The target is Plasmid stabilization system, a bacterial protein.

Target sequence: MYKRFYSLFSKDDLEKLEERERRQTILKIRQLTFPFPDSLNIKKMSGKSDLYRMKTGKIRVLFYIDHELKRIIIRKIGFRKDVYRKLKN

Starting antibody Fv, numbered sequentially along each chain: VH: QVQLVQSGAEVKKPGASVKVSCKASGYTFRGADINWVRQATGQGLEWMGWMDPADGDTGYAQKFQGRVTMTRNTSISTAYMELSSLRSEDTAVYYCAREMMIDVDNDTDATGVWGQGTTVTVSS VL: QSVLTQPPSVSAAPGQKVTISCSGSSSIIGGNYVYWYQQLPGTAPKLLIYSNSNRPSGIPDRFSGSKSGTSATLGITGLQTGDEADYYCGTFDENSNQAAVFGGGTKLTVL

Structure prediction before any mutation:
């Protein structure tokens, strides 16, 4: 079973969401595992190994997956423009 | 289990450079930022910058801009901090610290990890 | 010097309680989560409180954190001699691309 972690800033991102969006996002994150459930809207980020994006409503969740340690690391949560601005490469 | 192990103490002359290493184990190295913080004897904590191991991005404190370089080698899960043009006031203990990670299923299982520190002494 | 202001020292007897304040601007304190670190003599700092009031696993509940307005407070009840340490508040300033800001530190003496 893959263990899930928030990075500090992703936890802060989550806490800043309005209640309805925060609650919905938490529910989707708790379903996140590998292999990915069909019910989750997940896409692998182009050109980046093991970096993925999950959509829930207008919210994007960027996460890293480590298959050796069986970890999923949530790195960023937010609206489309806020989430992708750190992806400069 | 989660551990940051830093390189050993350094003695340098003014004008030299120092490069401190920070080897990570027990967690996903690319999954969390590394911060560098220094502390002169009897003084408080001074933040130097952050480095994102996933892509090598950095943000440096203005005081160190132009003198500090933070890098990593992901194949050996190691972060580096290099400080150039050393002066006597750069004498300090240098720490690497990993961004805190919080277990999704157990909020009380949050970990913030600091290396043991590397003493750098700059003297003529 | 520090944009986060802490008293330089506090003291109390074993079994008593103390509070350590961390004051700043509405942008630096009001706009950011506050973290607390304990540094025992001769050791690296250790995370004590995160996101204003949360305790990591392994931190006893006699340590507490709160934030109100432009001030954050670390509370310690049931003081023990092993609590003698330096205590730092800190923030990651969202307006400065998550630059960390530390208070000047507070030395706690248990008499």
């Amino acid at each position: 079973m893959y263990k899930r972690f928030y990075s500090l800033f992703s936890k802060d991102d989550l806490e800043k969401l309005e209640e309805r969006e925060r609650r919905q996002t938490i529910l989707k994150i708790r379903q996140l595992t590998f292999p990915f459930p069909d019910s989750l809207n997940i896409k692998k980020m182009s050109g980046k190994s093991d970096l993925y994006r999950m959509k829930t409503g207008k919210i994007r969740v960027l996460f890293y997956i480590d298959h050796e340690l069986k970890r999923i690391i949530i790195r960023k949560i937010g609206f489309r423009k806020d989430v992708y601005r750190k992806l400069k490469n | 289990q989660v551990q940051l192990v830093q390189s050993g103490a350094e003695v340098k002359k003014p004008g030299a450079s120092v490069k401190v290493s920070c080897k990570a184990s027990g967690y996903t190295f690319r999954g969390a930022d590394i911060n560098w913080v220094r502390q002169a004897t009897g003084q408080g904590l001074e933040w130097m910058g952050w480095m994102d191991p996933a892509d090598g991005d950095t943000g440096y404190a203005q005081k160190f801009q132009g003198r500090v370089t933070m890098t990593r080698n992901t194949s050996i899960s190691t972060a580096y901090m290099e400080l150039s043009s050393l002066r006597s006031e750069d004498t300090a203990v240098y720490y690497c610290a990993r961004e805190m990670m919080i277990d999704v299923d157990n909020d009380t299982d949050a970990t913030g990890v600091w290396g043991q520190g590397t003493t750098v002494t700059v003297s003529s | 010097q520090s944009v986060l202001t802490q008293p330089p020292s506090v003291s109390a007897a074993p079994g008593q309680k103390v509070t350590i304040s961390c004051s700043g601007s509405s942008s630096i304190i009001g706009g950011n989560y506050v973290y607390w670190y304990q540094q025992l003599p001769g050791t690296a700092p250790k995370l004590l409180i995160y996101s204003n009031s949360n305790r990591p696993s392994g931190i006893p509940d006699r340590f507490s954190g709160s934030k109100s307005g432009t001030s954050a407070t670390l509370g310690i009840t049931g003081l023990q001699t092993g609590d003698e340490a330096d205590y730092y508040c800190g923030t990651f300033d969202e307006n400065s691309n998550q630059a960390a800001v530390f208070g000047g530190g507070t030395k706690l003496t248990v008499l």

All structures and binding effects here are model predictions, not experimental findings.

In the first trial, heavy-chain G31F improves predicted binding of the target. The glycine, in CDR-H1, offers only a backbone hydrogen bond to target R75, whereas phenylalanine lies against target Y64, D66 and I73. Heavy-chain R30 loses its hold on target Y64, and heavy-chain E99 gains a salt bridge to target R75. Covering a partly hydrophobic patch with a ring probably explains the gain. This variant becomes the template, the best design so far, on which further replacements are made.

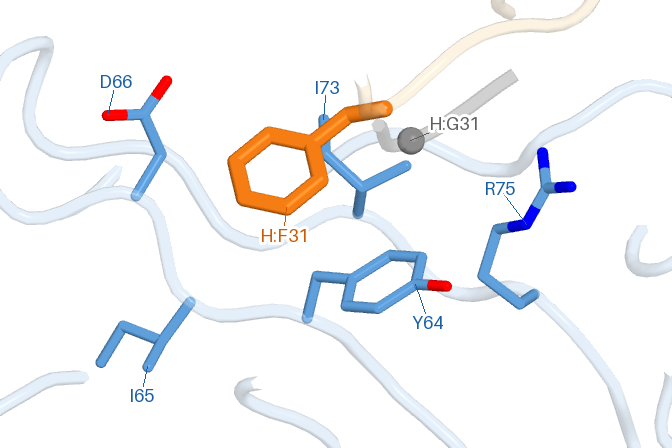
Heavy-chain G31F beside target Y64, D66, I73 and R75, with the old side chain gray, the new one orange and target residues blue. Here and below, any dashes link polar atoms that lie close in one sampled model; the text counts only contacts that most of the models share.

Should heavy-chain Y27R and V104Q be made, predicted recognition of the target deteriorates sharply. In the template, heavy-chain Y27 only grazes target L69, but V104 in CDR-H3 pairs its backbone with target R4 and nestles among R4, F5, Y6 and I29. The variant cannot be placed reliably, so its contacts are unknown. A polar amide in valine's largely hydrophobic site is the likelier culprit, though neither replacement is tested alone.

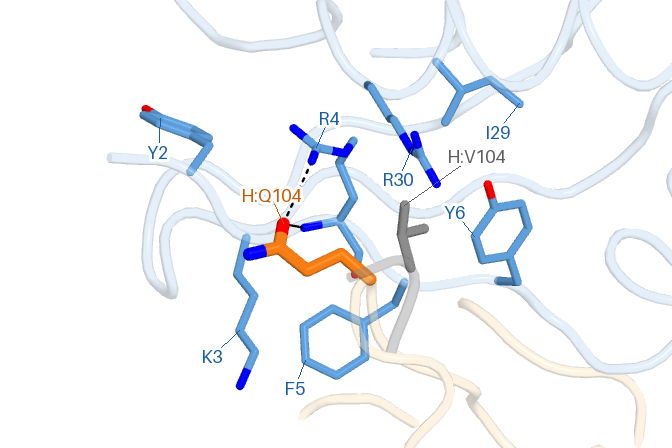
Heavy-chain V104Q, with target residues including R4, F5, Y6 and I29.

With heavy-chain D52W and D105Y on the binder, computed affinity falls far below the template's. Position 52 in CDR-H2 trades salt bridges to target R75 and K88 for packing against Y64 and R75 and a hydrogen bond to Y64. Position 105 in CDR-H3 gives up its salt bridge to target R4 and leans on target R30. The whole binder shifts, suggesting that two bulky rings are hard to accommodate in place of these small acids.

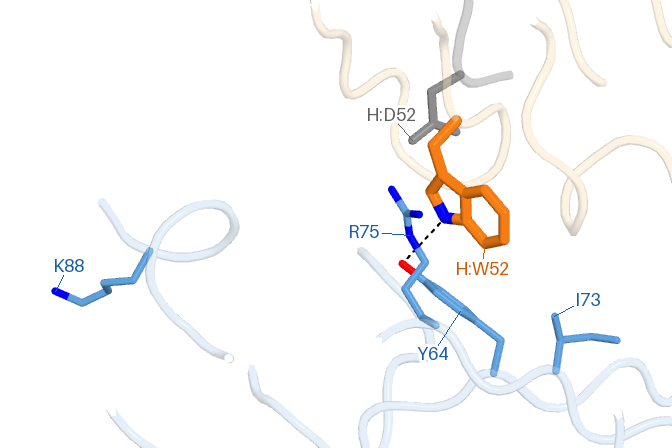
Heavy-chain D52W near target Y64, I73, R75 and K88.

The modelled grip of the heavy-chain F31V variant loosens greatly. Valine still touches target Y64 and I73, and the backbone hydrogen bond to target R75 returns, but contact with target D66 goes. Hydrophobicity alone seems insufficient here: a short, branched side chain cannot cover the surface that a flat ring does.

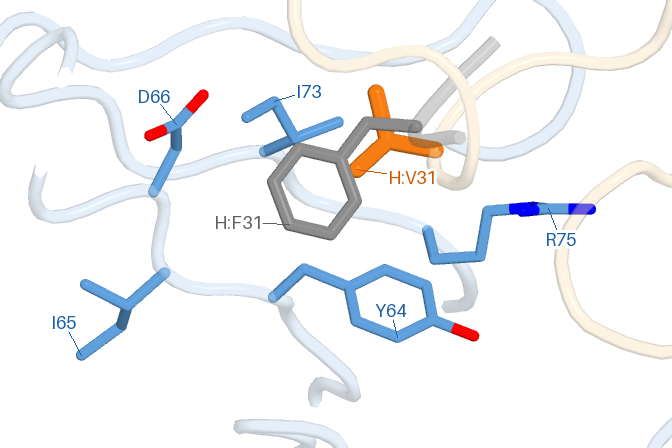
Heavy-chain F31V against target Y64, D66, I73 and R75.

Carrying heavy-chain F31R and light-chain Q98L, the binder is predicted to be severely impaired relative to the template. The original residues rest on target Y64, D66 and I73 and on target F9, respectively, and no trustworthy arrangement emerges for the variant. Given the valine result, losing the ring is a plausible cause, although the CDR-L3 replacement may contribute.

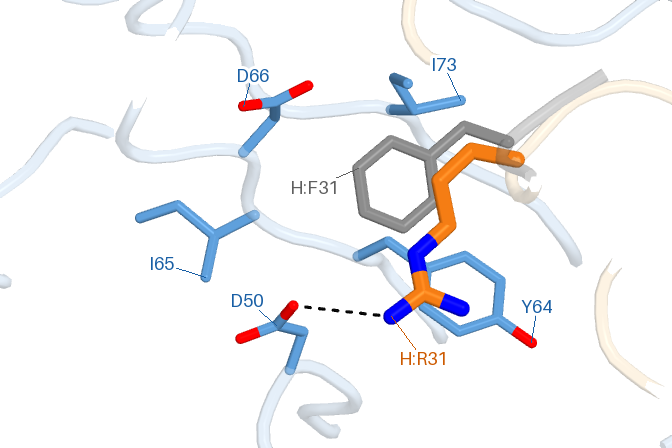
Heavy-chain F31R with target D50, Y64, D66 and I73.

After heavy-chain G26W and T28D, both in CDR-H1, predicted binding deteriorates markedly. The tryptophan merely brushes target L69 and R71, from a position that had no stable contact. The threonine packs against and hydrogen-bonds to target D66; aspartate stays close through a backbone hydrogen bond, but sets one negative charge beside another. That repulsion probably accounts for much of the loss.

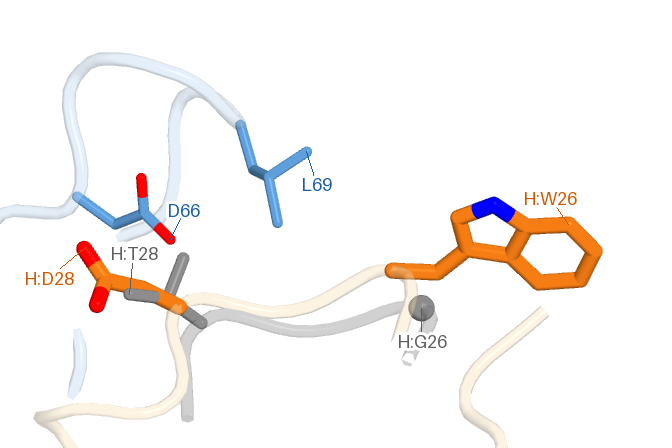
Heavy-chain T28D and G26W near target D66 and L69.

Should heavy-chain D105W be made alone, recognition is expected to deteriorate. Like the earlier tyrosine, tryptophan abandons the salt bridge to target R4 and settles against target R30. New contacts elsewhere, including a salt bridge from heavy-chain D55 to target K48, do not make up the difference. The charge pair appears more valuable than aromatic packing at this position.

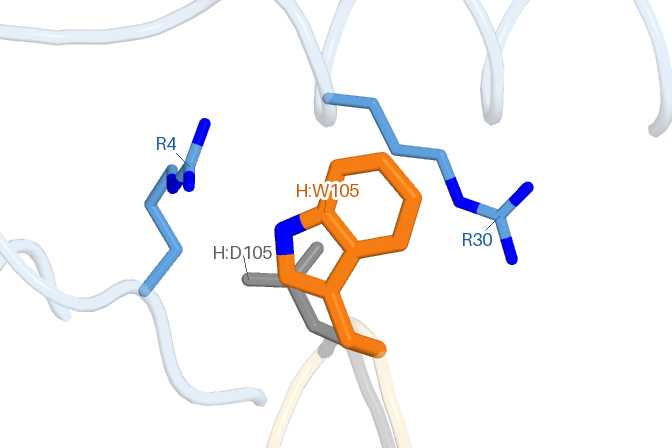
Heavy-chain D105W with target R4 and R30.

With light-chain F92Y and Q98D in CDR-L3, computed affinity roughly matches the template's. Position 92 keeps target F9 but loses L8, while position 98 lets go of target F9. Light-chain E94 also switches its salt bridge from target K16 to K76. These contacts seem either minor or compensated, and neither replacement is kept.

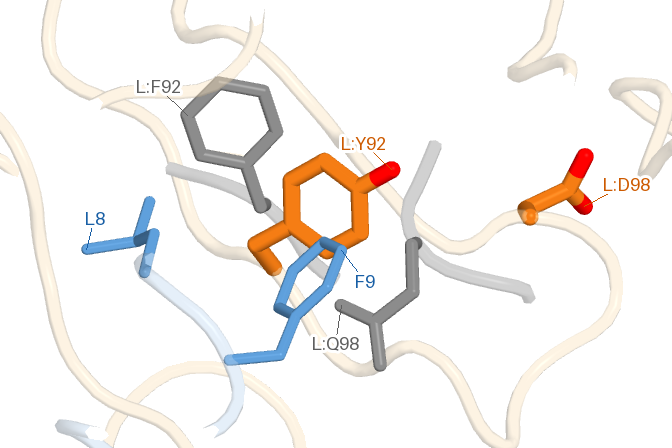
Light-chain F92Y and Q98D beside target L8 and F9.

The modelled grip of the variant with heavy-chain A54Y and M101L tightens. In CDR-H2, alanine scarcely reaches target Y64, while tyrosine packs against it and hydrogen-bonds to the backbone of target S49. In CDR-H3, leucine sits on target F5 and S7, where methionine touched S7 and I73. Heavy-chain F31 also gains contact with target D50. Either replacement could be improving the fit, and both enter the template.

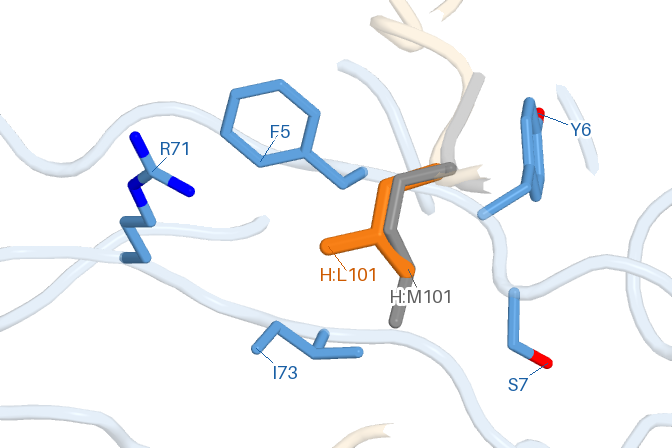
Heavy-chain M101L among target F5, Y6, S7 and I73.

Carrying light-chain F92Y alone, the binder is essentially unchanged in predicted binding from the new template. Either ring lies against target L8 and F9, and the added hydroxyl finds no evident partner on the target. The template keeps phenylalanine.

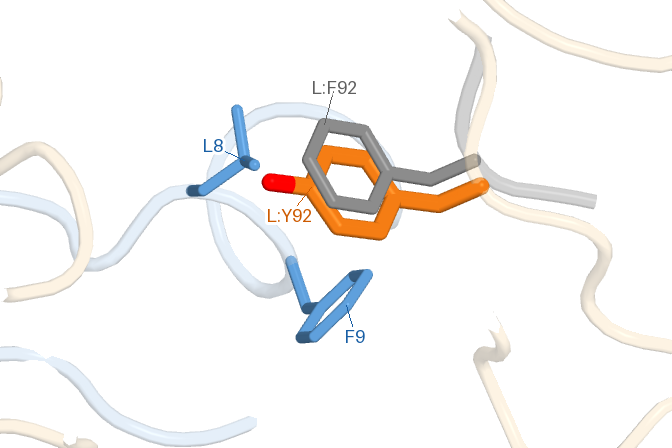
Light-chain F92Y against target L8 and F9.

After heavy-chain E99L and L101D, computed binding deteriorates steeply. Position 99 exchanges its salt bridge to target R75 for contact with target L8. Position 101 leaves target F5 and S7 and only skims Y6. A carboxylate is costly to strip of water and makes a poor partner for a phenyl ring, so L101D is a reasonable suspect, but the two effects cannot be separated.

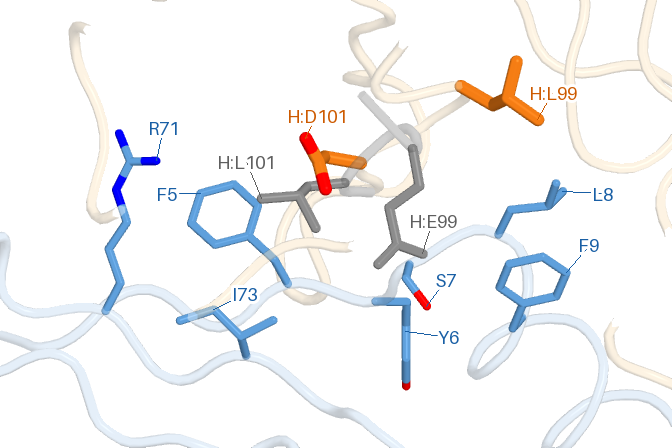
Heavy-chain L101D and E99L along target F5, Y6, S7, L8 and F9.

Should heavy-chain D52P and Y54F be made, recognition is predicted to continue much as before. Proline loses the salt bridge to target R75. Phenylalanine loses the hydrogen bond to target S49 but lies against target K48, L51 and Y64. Either those polar bonds are dispensable or the broader packing offsets them. The template stays as it is.

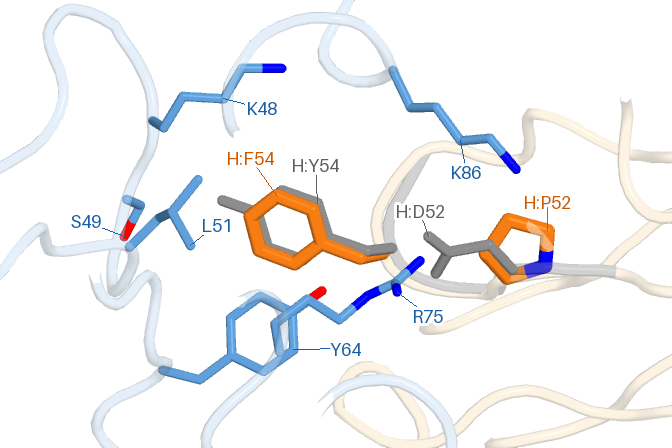
Heavy-chain Y54F and D52P with target K48, S49, L51, Y64 and R75.

With heavy-chain M100I in CDR-H3, predicted affinity is about level with the template's. Isoleucine still touches target L8, although the backbone hydrogen bond to that residue disappears, as does the salt bridge from light-chain E94 to target K16. Preserved hydrophobic contact may be enough here. Methionine is retained.

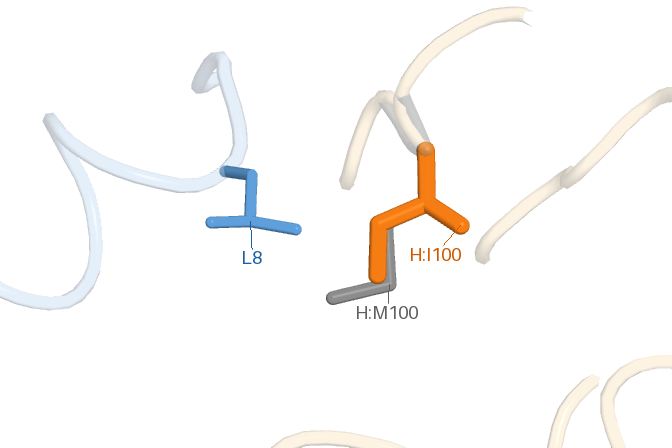
Heavy-chain M100I next to target L8.

The computed grip of the variant with heavy-chain D107L and light-chain Y33S tightens. In CDR-H3, leucine replaces a salt bridge to target K11 with packing, presumably along the lysine's hydrocarbon stem. In CDR-L1, tyrosine simply rests on target D12, whereas serine hydrogen-bonds to it through both backbone and side chain. Light-chain Y35 loses its own bond to target D12, but light-chain N32 gains one to target K16. The smaller residue may let this polar network settle better, though the credit belongs to the pair. Both join the template.

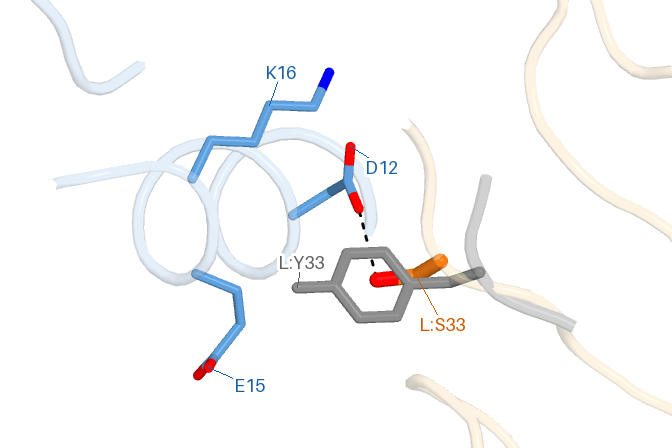
Light-chain Y33S facing target D12, E15 and K16.

Carrying light-chain N54Y, the binder is expected to bind about as well as the updated template. Neither residue at this CDR-L2 position makes lasting contact with the target, which probably explains the indifference. The replacement is not kept.

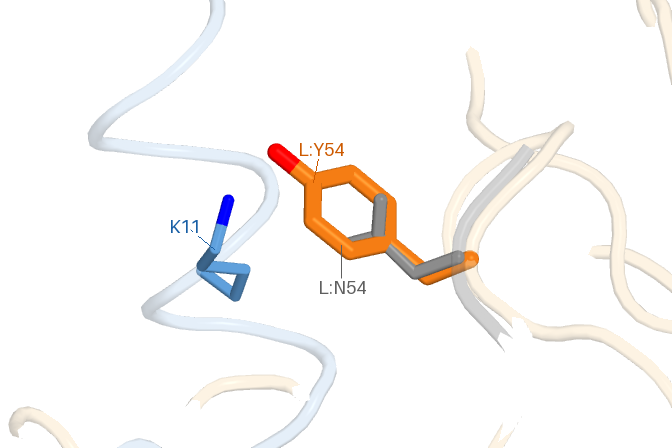
Light-chain N54Y with target K11.

After heavy-chain F31V and light-chain Q98I, predicted binding deteriorates greatly. The phenylalanine by now spans target D50, Y64, I65, D66 and I73; valine retains only I73, plus a backbone hydrogen bond to target R75. Heavy-chain Y54 also loses target D50. Light-chain position 98 gives up just a faint touch on target L87. Since F31V alone was already very damaging, it probably dominates here too.

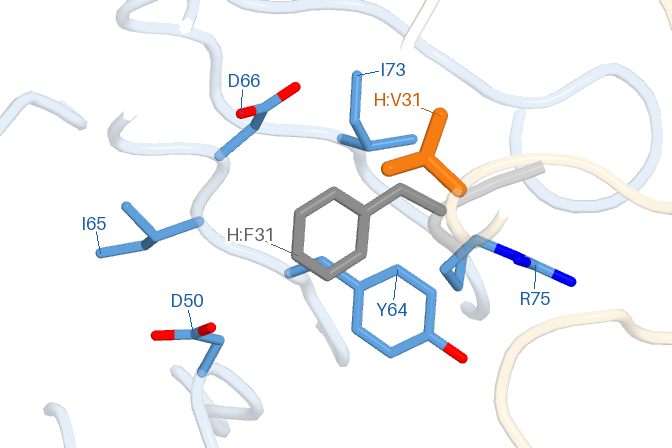
Heavy-chain F31V with target D50, Y64, I65, D66, I73 and R75.

Should light-chain N54Y and N97P be made, modelled recognition remains about the same. The tyrosine just grazes target K11 and E15, and proline in CDR-L3 drops asparagine's contact with target L87. Some light-chain contact with target D12 is lost, while light-chain E94 picks up target F9. Both replaced positions appear peripheral, and the template is unchanged.

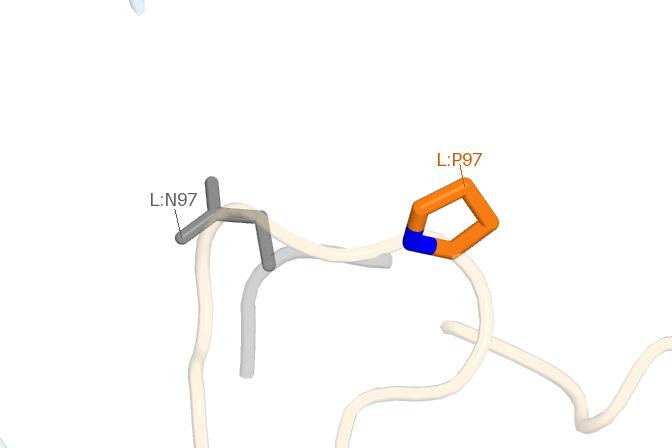
Light-chain N97P, with the old binder laid onto the new pose and no target residue close enough to draw.

With heavy-chain D52N and light-chain N54Y, computed affinity is comparable to the template's. Asparagine swaps the salt bridge to target R75 for a hydrogen bond to target Y64, and the tyrosine hardly reaches target K11. Heavy-chain E99 also loses its bridge to target R75, suggesting that this arginine does not need all its acidic partners. Neither replacement is adopted.

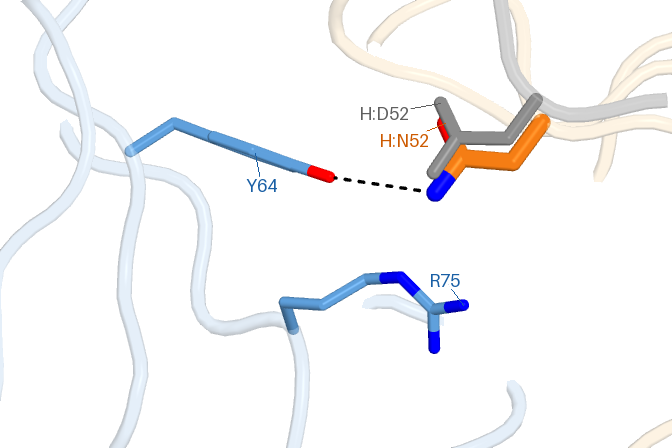
Heavy-chain D52N beside target Y64 and R75.

The best design overall carries heavy-chain G31F, A54Y, M101L and D107L with light-chain Y33S. It is predicted to bind far better than the starting antibody, and its interface is modelled with confidence.

Final sequence: VH: QVQLVQSGAEVKKPGASVKVSCKASGYTFRFADINWVRQATGQGLEWMGWMDPYDGDTGYAQKFQGRVTMTRNTSISTAYMELSSLRSEDTAVYYCAREMLIDVDNLTDATGVWGQGTTVTVSS VL: QSVLTQPPSVSAAPGQKVTISCSGSSSIIGGNSVYWYQQLPGTAPKLLIYSNSNRPSGIPDRFSGSKSGTSATLGITGLQTGDEADYYCGTFDENSNQAAVFGGGTKLTVL

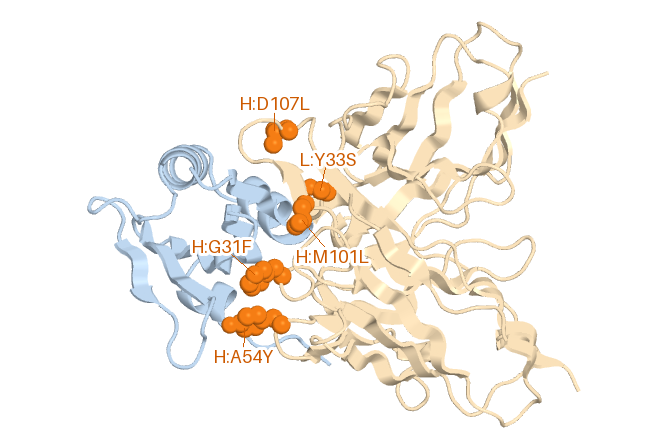
The whole final complex, with the target pale blue, the binder pale orange and side chains that differ from the start as orange spheres.

For this target, the predictions most clearly favor an aromatic ring at heavy-chain 31, covering the patch around target Y64, D66 and I73. A second ring at heavy-chain 54 fits alongside target Y64, as either tyrosine or phenylalanine. CDR-H3 pairs its backbone with target R4, Y6 and L8, and the favored designs have hydrophobic side chains at heavy-chain 100, 101, 102, 104 and 107, with an acid at 105 for target R4. On the light chain, they offer a small hydrogen-bonding residue at 33 for target D12 and a ring at 92 for target L8 and F9. Several of these preferences rest on paired replacements or unchanged residues, so they are less certain than those at heavy-chain 31 and 105.

The predictions argue against shrinking heavy-chain 31 or putting an aromatic residue at 105. More tentatively, they disfavor an acid at heavy-chain 28 next to target D66, a charge at heavy-chain 31 or 101, a polar side chain at 104, and great bulk at 52, where smaller neutral residues are tolerated.